Shaping a minibinder against a DUF86 domain-containing protein

A binder that covers charged and oily side chains together faces a chemical trade. Burying hydrocarbon is favorable, but taking water away from a carboxylate is costly unless a polar partner replaces it. Our target, a DUF86 domain-containing protein from Meiothermus, poses this problem at a largely helical site where acidic residues lie among leucines and isoleucines.

The target sequence is: MRHPTPPNPHLQKRVYLEQMQEAARRVLRYTAGMKLADFAADLRTQDAVRHNLHRLGTMAAAMHPSLREELPELDWRSILDLPDLVSHLHFGIQDEILWDLIRRTLPYWLVVLEEALEQSV

The starting design, a minibinder of 72 residues, is: MTFEELARILSAHFLQIIHNYLQREYGRLAANAGAPGNRERMVVVQREIDLSEQILAEKAAEDAYRRATGEN

Co-folded model of the target and the binder:
Amino acid sequence: MRHPTPPNPHLQKRVYLEQMQEAARRVLRYTAGMKLADFAADLRTQDAVRHNLHRLGTMAAAMHPSLREELPELDWRSILDLPDLVSHLHFGIQDEILWDLIRRTLPYWLVVLEEALEQSV
Amino acid sequence: MTFEELARILSAHFLQIIHNYLQREYGRLAANAGAPGNRERMVVVQREIDLSEQILAEKAAEDAYRRATGEN
């Protein structure tokens, strides 16, 4: 009888980081080539962006905190707030706030995620 | 949920993004202050700006305390 393989926490970490990366990539892909005015007029893209930002936050929350601590370059406090941010903002305020996040923050988080996934064993 | 309640639960990073938006909104309202309702909205937005600045300062002090004591 074979012994069960012990859990590999780095495989679990990788799965969550890949889900976070995919959510971030979708947001950037969906908004590629847009200006703020295009985004503000496109309610379907706004809904898709909110969904994927919410998913980014929920995947981060699903990781054990000690695994998040292994990647301190990522702003976990902000990422973990994403579900609350996207759920509580009013329509008009939300599009400019989401746009700032997409343009000034999310690309940096994606670079950090991509580097972490390249280096993991 | 009130603006203050949201501002207190969000990270400093997101509250800074909201503060930047409020500054832009105040500027747009001030550029057209004679339009109906804009002066009333400017009072509300200024209050939210002031509150955001206060809460951002509180969050910065909390982070400095945590860093000094090694707490997370």
């Amino acid at each position: 009888m074979r012994h069960p393989t012990p859990p590999n926490p780095h495989l679990q970490k990788r799965v969550y980081l890949e889900q976070m990366q995919e959510a971030a990539r979708r947001v950037l892909r969906y908004t590629a080539g847009m200006k703020l005015a295009d985004f503000a007029a496109d309610l379907r893209t706004q809904d898709a962006v909110r969904h994927n930002l919410h998913r980014l936050g929920t995947m981060a929350a699903a990781m054990h905190p000690s695994l998040r601590e292994e990647l301190p370059e990522l702003d976990w406090r902000s990422i973990l707030d994403l579900p609350d941010l996207v759920s509580h903002l009013h329509f008009g305020i939300q599009d400019e706030i989401l746009w700032d996040l997409i343009r000034r923050t999310l690309p940096y988080w994606l670079v950090v995620l991509e580097e972490a996934l390249e280096q993991s064993v | 949920m009130t603006f203050e309640e949201l501002a207190r639960i969000l990270s400093a990073h997101f509250l800074q993004i909201i503060h930047n938006y409020l500054q832009r909104e105040y500027g747009r309202l001030a550029a057209n202050a004679g339009a109906p309702g804009n002066r009333e909205r400017m009072v509300v937005v200024q209050r939210e700006i002031d509150l955001s600045e206060q809460i951002l300062a509180e969050k910065a002090a909390e982070d400095a305390y945590r860093r000094a004591t090694g707490e997370n």

All structures and changes in binding described here are computed, and none is confirmed by experiment. Each trial makes one or more replacements in the best binder so far, called the reference, and only an improvement is carried forward.

Trial 1 is S11E, and its modelled interface is likely worse than that of the reference, for now the starting design. Binder S11, in the loop between the first two helices, lies against target R77 and S78. It forms a hydrogen bond to S78 and, through its backbone, to target D81. A longer, acidic side chain plausibly fits poorly beside that aspartate, although the variant cannot be placed reliably on the target.

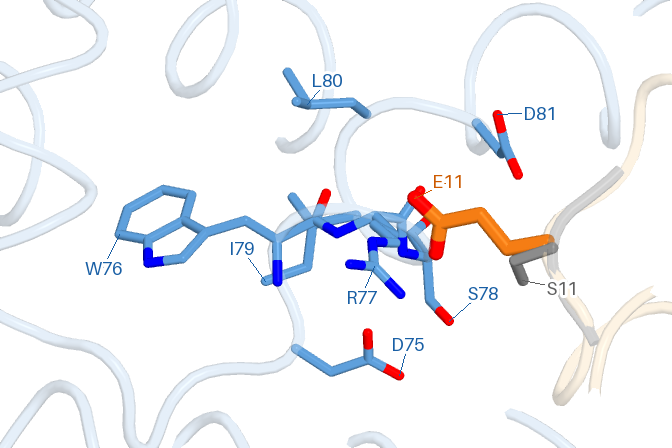
S11E laid onto the earlier pose near target R77, S78 and D81, with the old side chain gray, the new one orange and target residues blue. Throughout, dashed lines are the polar contacts of just the one model drawn; a bond that most other predictions lack is treated as absent in the text.

Trial 2, M1S, is expected to weaken binding. The methionine at the binder's N terminus rests on target H88, and serine offers much less surface to a histidine ring. That loss may be the cause, but the variant's binding position is too uncertain to tell.

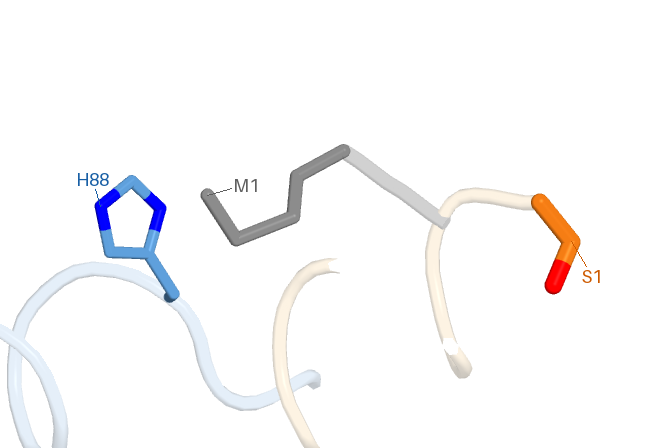
M1S laid onto the earlier pose, beside target H88.

In trial 3, the R28K variant is predicted to lose affinity. R28, on the binder's second helix, forms a salt bridge with target E96. Lysine keeps the charge, so the reach or hydrogen-bonding geometry of arginine may matter. Without a dependable model of the new complex, this remains conjecture.

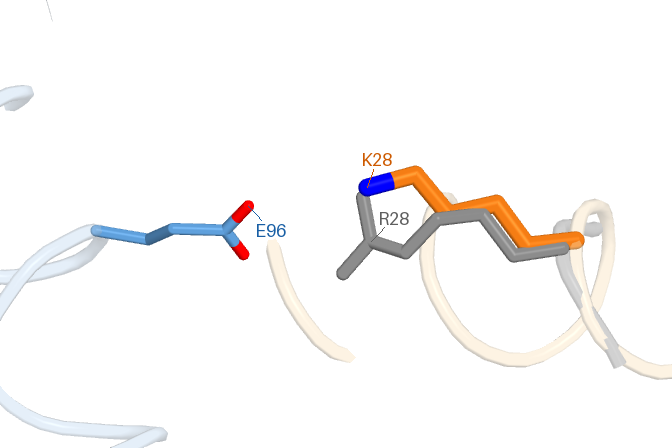
R28K laid onto the earlier pose, beside target E96.

Trial 4 makes N72Y, and computed binding is on par with that of the reference. Neither side chain makes lasting contact with the target from the binder's C terminus, which presumably explains the indifference. The starting design remains the reference.

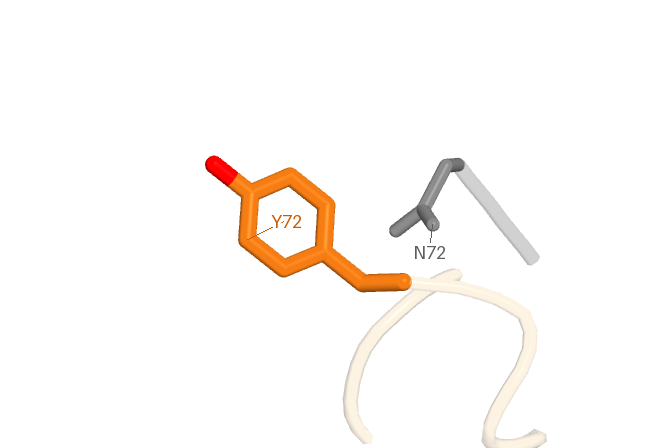
N72Y, with the old binder laid onto the new pose and no target residue near enough to draw.

With I17H, in trial 5, the target is expected to be held more weakly. I17, on the binder's second helix, sits against target I97 and D100. The variant yields no trustworthy arrangement, but a flat, polar ring is probably a poor substitute for an aliphatic side chain next to I97.

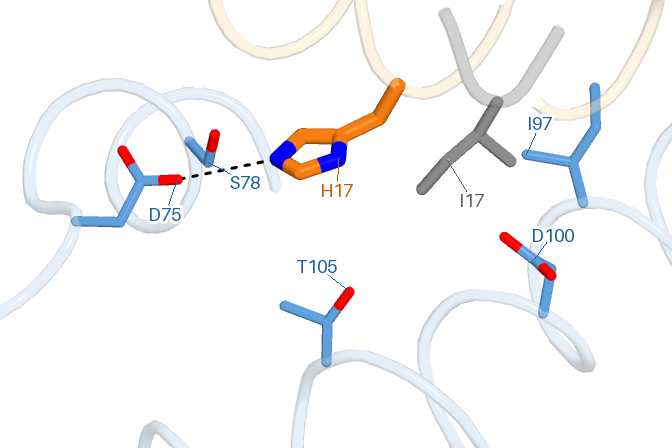
I17H with target I97, D100 and T105.

In trial 6, the Y21V variant is predicted to bind far more tightly than the reference. Valine touches the same target residues from the second helix as tyrosine does: I93, E96 and I97. Binder L22 now reaches target I93 as well, while binder E25 comes close to the like-charged target E96. Removing the bulky ring seems to let the helix settle closer, at a benefit that outweighs any repulsion. Y21V is carried forward.

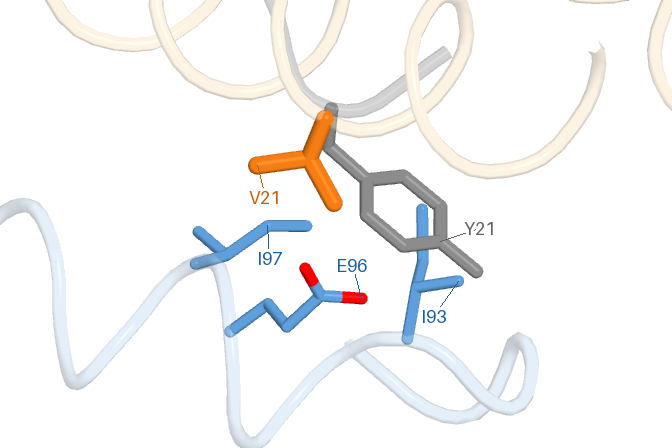
Y21V with target I93, E96 and I97.

Trial 7 is I18M, whose modelled interface is likely poorer than that of the new reference. Both side chains meet target I97 from the second helix, so the contacts do not explain the difference. Methionine is more flexible and may pay more to be fixed in place.

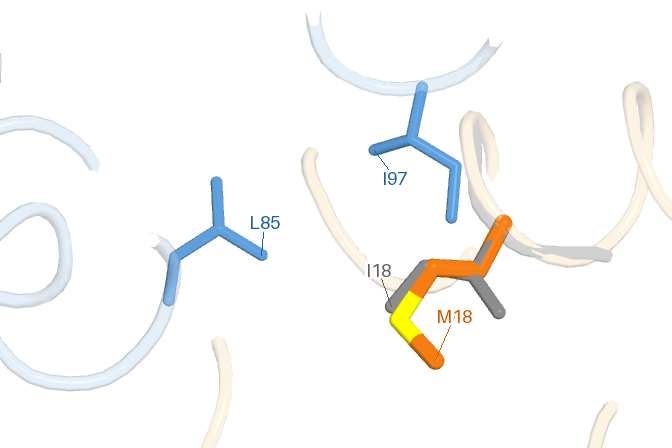
I18M with target L85 and I97.

Trial 8 combines F3W, L10V and R24A, which together are expected to weaken binding greatly. In the first helix, tryptophan keeps phenylalanine's contact with target F91. In the loop, L10 lies against target D81 and L85, whereas valine only grazes these and R77. On the second helix, alanine removes the salt bridge from R24 to target E96. Lost packing and lost charge pairing are both plausible causes, and this trial cannot separate them.

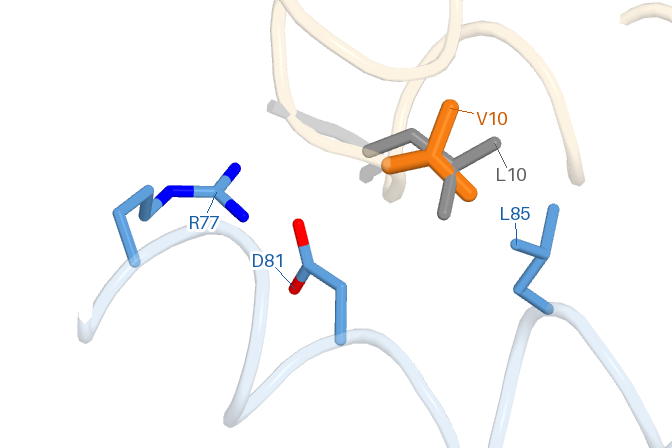
L10V with target R77, D81 and L85.

In trial 9, the S11Y variant is predicted to lose affinity. The backbone hydrogen bond to target D81 and the contact with R77 survive, but the packing and hydrogen bond with target S78 disappear. Nearby, binder H13 shifts its packing from target T105 to S78, and binder I9 loses a backbone hydrogen bond to R77. The large ring appears to disturb the seating of the loop and its neighbors.

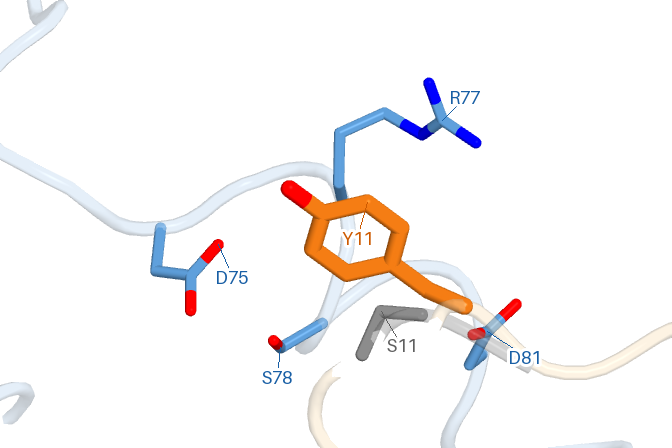
S11Y with target D75, R77, S78 and D81.

After I18T, in trial 10, computed binding is far worse than that of the reference. Threonine still touches target I97, and the scattered shifts elsewhere, including binder F14 leaving target W109, do not clearly account for so large a drop. One reasonable inference is that a smaller side chain bearing a hydroxyl suits this oily patch badly.

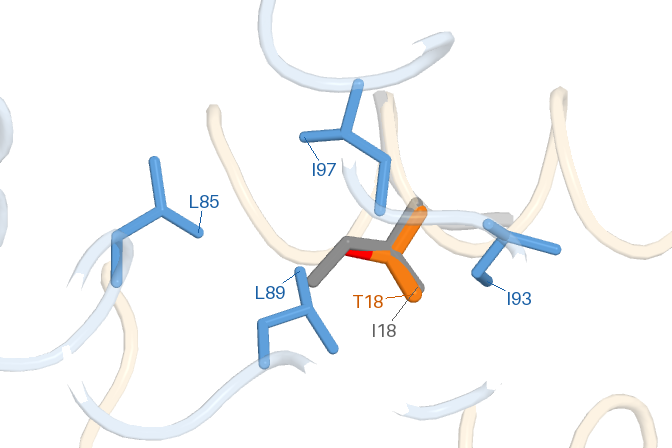
I18T with target L85, L89, I93 and I97.

With F14N, in trial 11, the target is expected to be held more tightly. F14, early in the binder's second helix, contacts the hydrophobic target residues L82, L85, L101 and W109, but also covers the polar S78 and D81. Asparagine gives up the hydrophobic contacts, stays against S78, and forms hydrogen bonds to the S78 backbone and to D81. Binder S11 gains a further hydrogen bond to D81 too. Satisfying these polar groups is apparently worth more than the ring's broad packing. F14N joins Y21V in the reference.

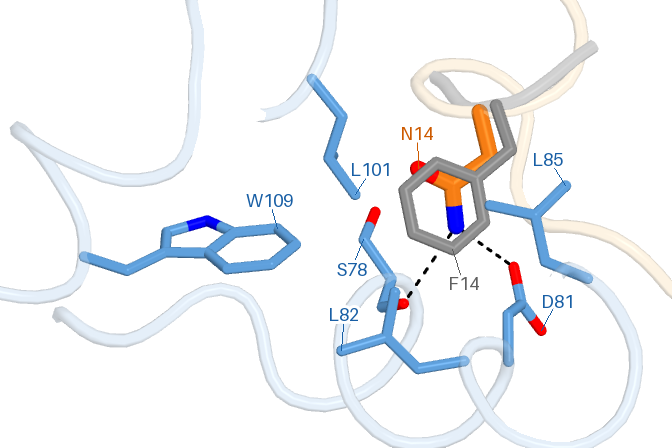
F14N with target S78, D81, L82, L85, L101 and W109.

Trial 12 brings F3Y, I9K and D63A, and the modelled interface is likely better than that of the reference. Binder F3 has no stable contact by this stage, while tyrosine reaches target H90. Also on the first helix, lysine keeps isoleucine's packing against target D84 and adds a salt bridge to it. Position 63, on the third helix, makes no persistent contact before or after. The charge pair is an attractive explanation, but the gain belongs to the group, and all three replacements are carried forward.

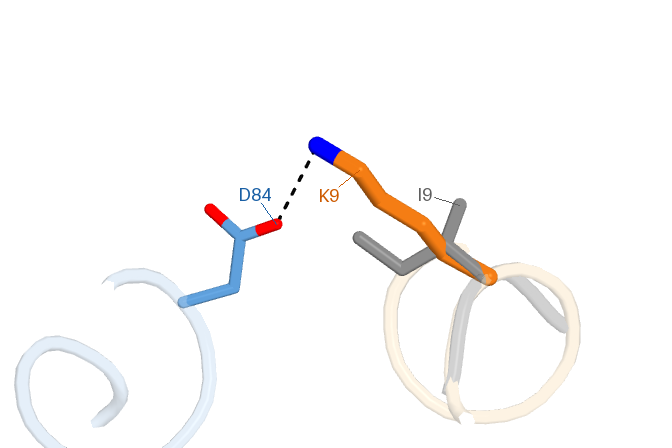
I9K with target D84.

Trial 13, S11Q, is expected to weaken binding greatly. Glutamine forms a hydrogen bond to target R77 and keeps the backbone bond to D81, but loses serine's side-chain hydrogen bonds to target S78 and D81. Glutamate, tyrosine and glutamine can all form hydrogen bonds, so their shared disadvantage is probably size: serine holds its hydroxyl close to the backbone, where these partners lie.

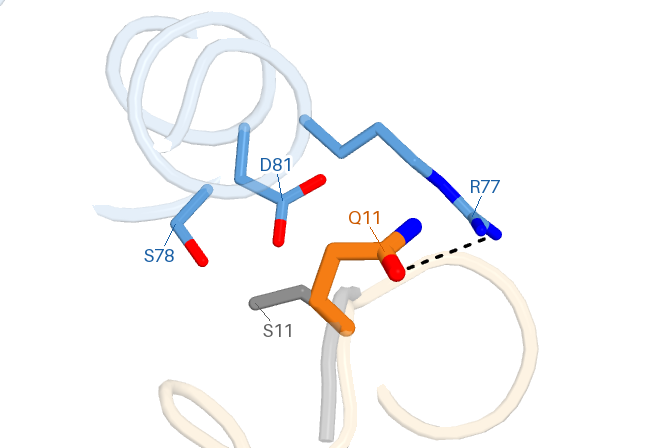
S11Q with target R77, S78 and D81.

In trial 14, the variant with M1Q, L10R and I17V is predicted to keep about the affinity of the reference. Binder position 1 only brushes the target either way. Arginine extends leucine's contact with target D81 to D84 and L85, forming salt bridges with both aspartates. Meanwhile valine keeps target L101 but loses I97, binder L6 and K9 stop packing against D84, and S11 loses a hydrogen bond to D81. Gains and losses may cancel, and the reference is unchanged.

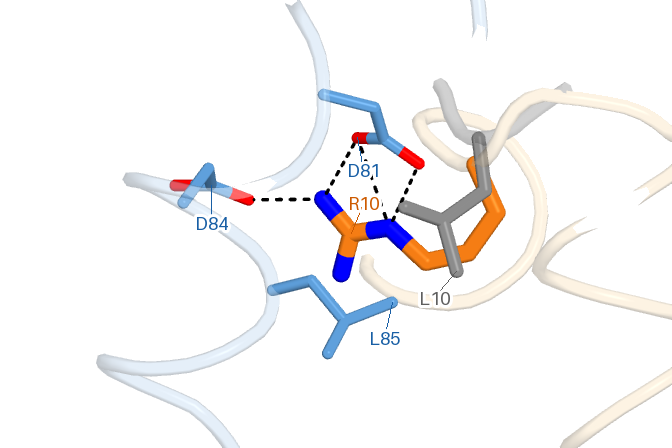
L10R with target D81, D84 and L85.

Trial 15 makes K9Y, H13S and V21G, and computed binding is far worse than that of the reference. Tyrosine trades the salt bridge with target D84 for a hydrogen bond. Serine, at the start of the second helix, loses histidine's packing and hydrogen bond with target T105. Glycine leaves target I97 and scarcely meets I93 and E96, and it also tends to destabilize helices. Any of these changes could contribute.

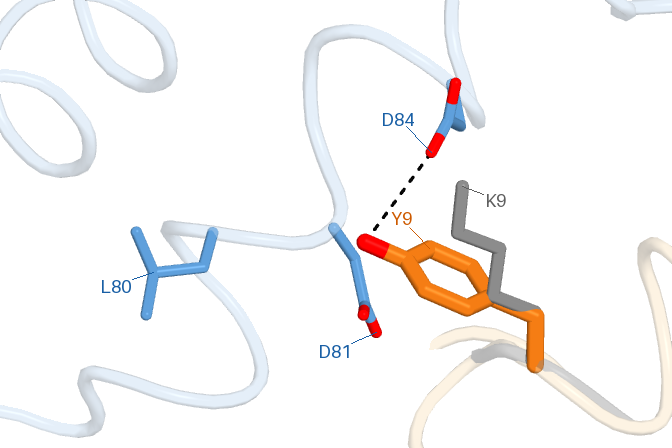
K9Y with target L80, D81 and D84.

With I17Q, in trial 16, the target is expected to be held much more weakly. Isoleucine in this reference fits against target I97 and L101, whereas glutamine only skims I97. Binder H13 also loses its hydrogen bond to target T105, and binder Y3 leaves target H90. Read alongside I17H, this suggests that nonpolar packing at position 17 helps seat the binder.

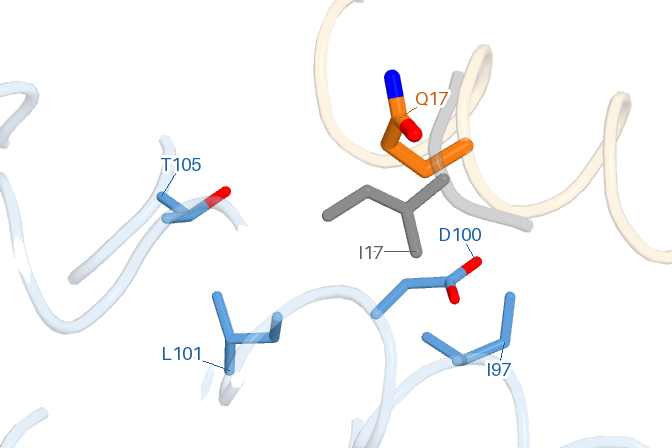
I17Q with target I97, D100, L101 and T105.

In trial 17, the variant with L10A, I18V and R41Y is predicted to bind less tightly than the reference. Alanine reduces the loop's packing against target D81 to a glancing touch. Valine keeps target I97 but exchanges L85 for L89. On the third helix, tyrosine loses arginine's hydrogen bond to the backbone of target F91 and makes only faint contact with H90 and I93. The decline cannot be assigned to any one replacement.

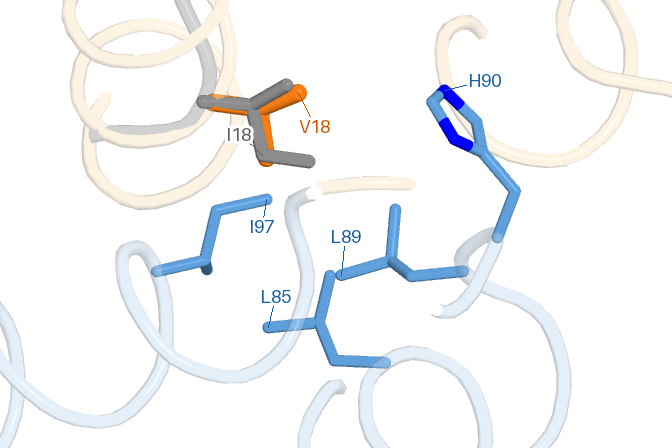
I18V with target L85, L89, H90 and I97.

Trial 18 is R24Y, and its modelled interface is likely worse than that of the reference. Binder R24 here forms salt bridges with target E96 and D100, while tyrosine finds no steady partner. Binder I17 gains contact with D100, but this apparently does not repay the loss of a positive charge beside those carboxylates.

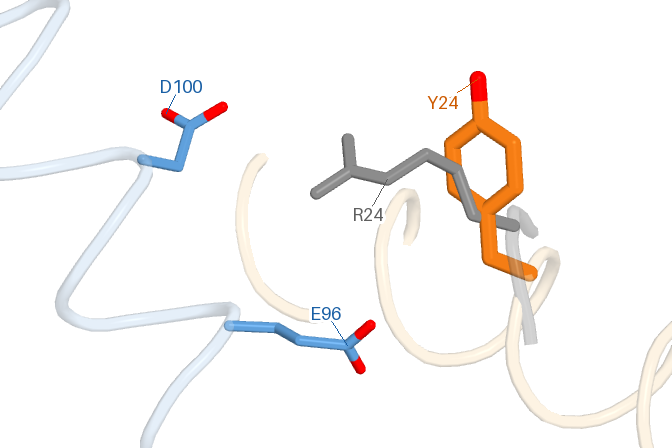
R24Y with target E96 and D100.

The best design overall is the one from trial 12, which carries F3Y, I9K, F14N, Y21V and D63A. It is predicted to bind far better than the starting design, and its interface is modelled with confidence.

Its sequence is: MTYEELARKLSAHNLQIIHNVLQREYGRLAANAGAPGNRERMVVVQREIDLSEQILAEKAAEAAYRRATGEN

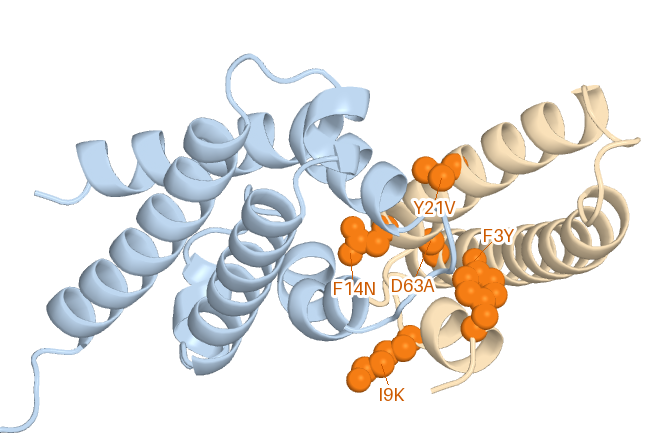
The whole final complex, with the target pale blue, the binder pale orange and the side chains that differ from the start as orange spheres.

The predictions favor a binder that matches each patch of this target in both chemistry and size. At target S78 and D81, they favor compact hydrogen-bonding side chains, serine at binder position 11 and asparagine at 14. Over target L85, I93, I97 and L101, they favor branched aliphatic residues, with isoleucine at binder positions 17 and 18 and valine at 21. Target E96 and D100 call for positive partners, supplied by arginine at binder position 24 and, for E96, at 28. Binder Y3, K9, L10, H13 and R41 add contacts around these patches, although their individual worth is untested.

The choices to avoid, on the same computed evidence, are larger residues at binder position 11, polar ones at 17 or 18, methionine at 18, lysine at 28, serine at 1, and the aromatic rings compared at 14, 21 and 24. Above all, the predictions favor giving the target's covered polar groups a partner and covering its oily surface with side chains small enough to let the binder sit close.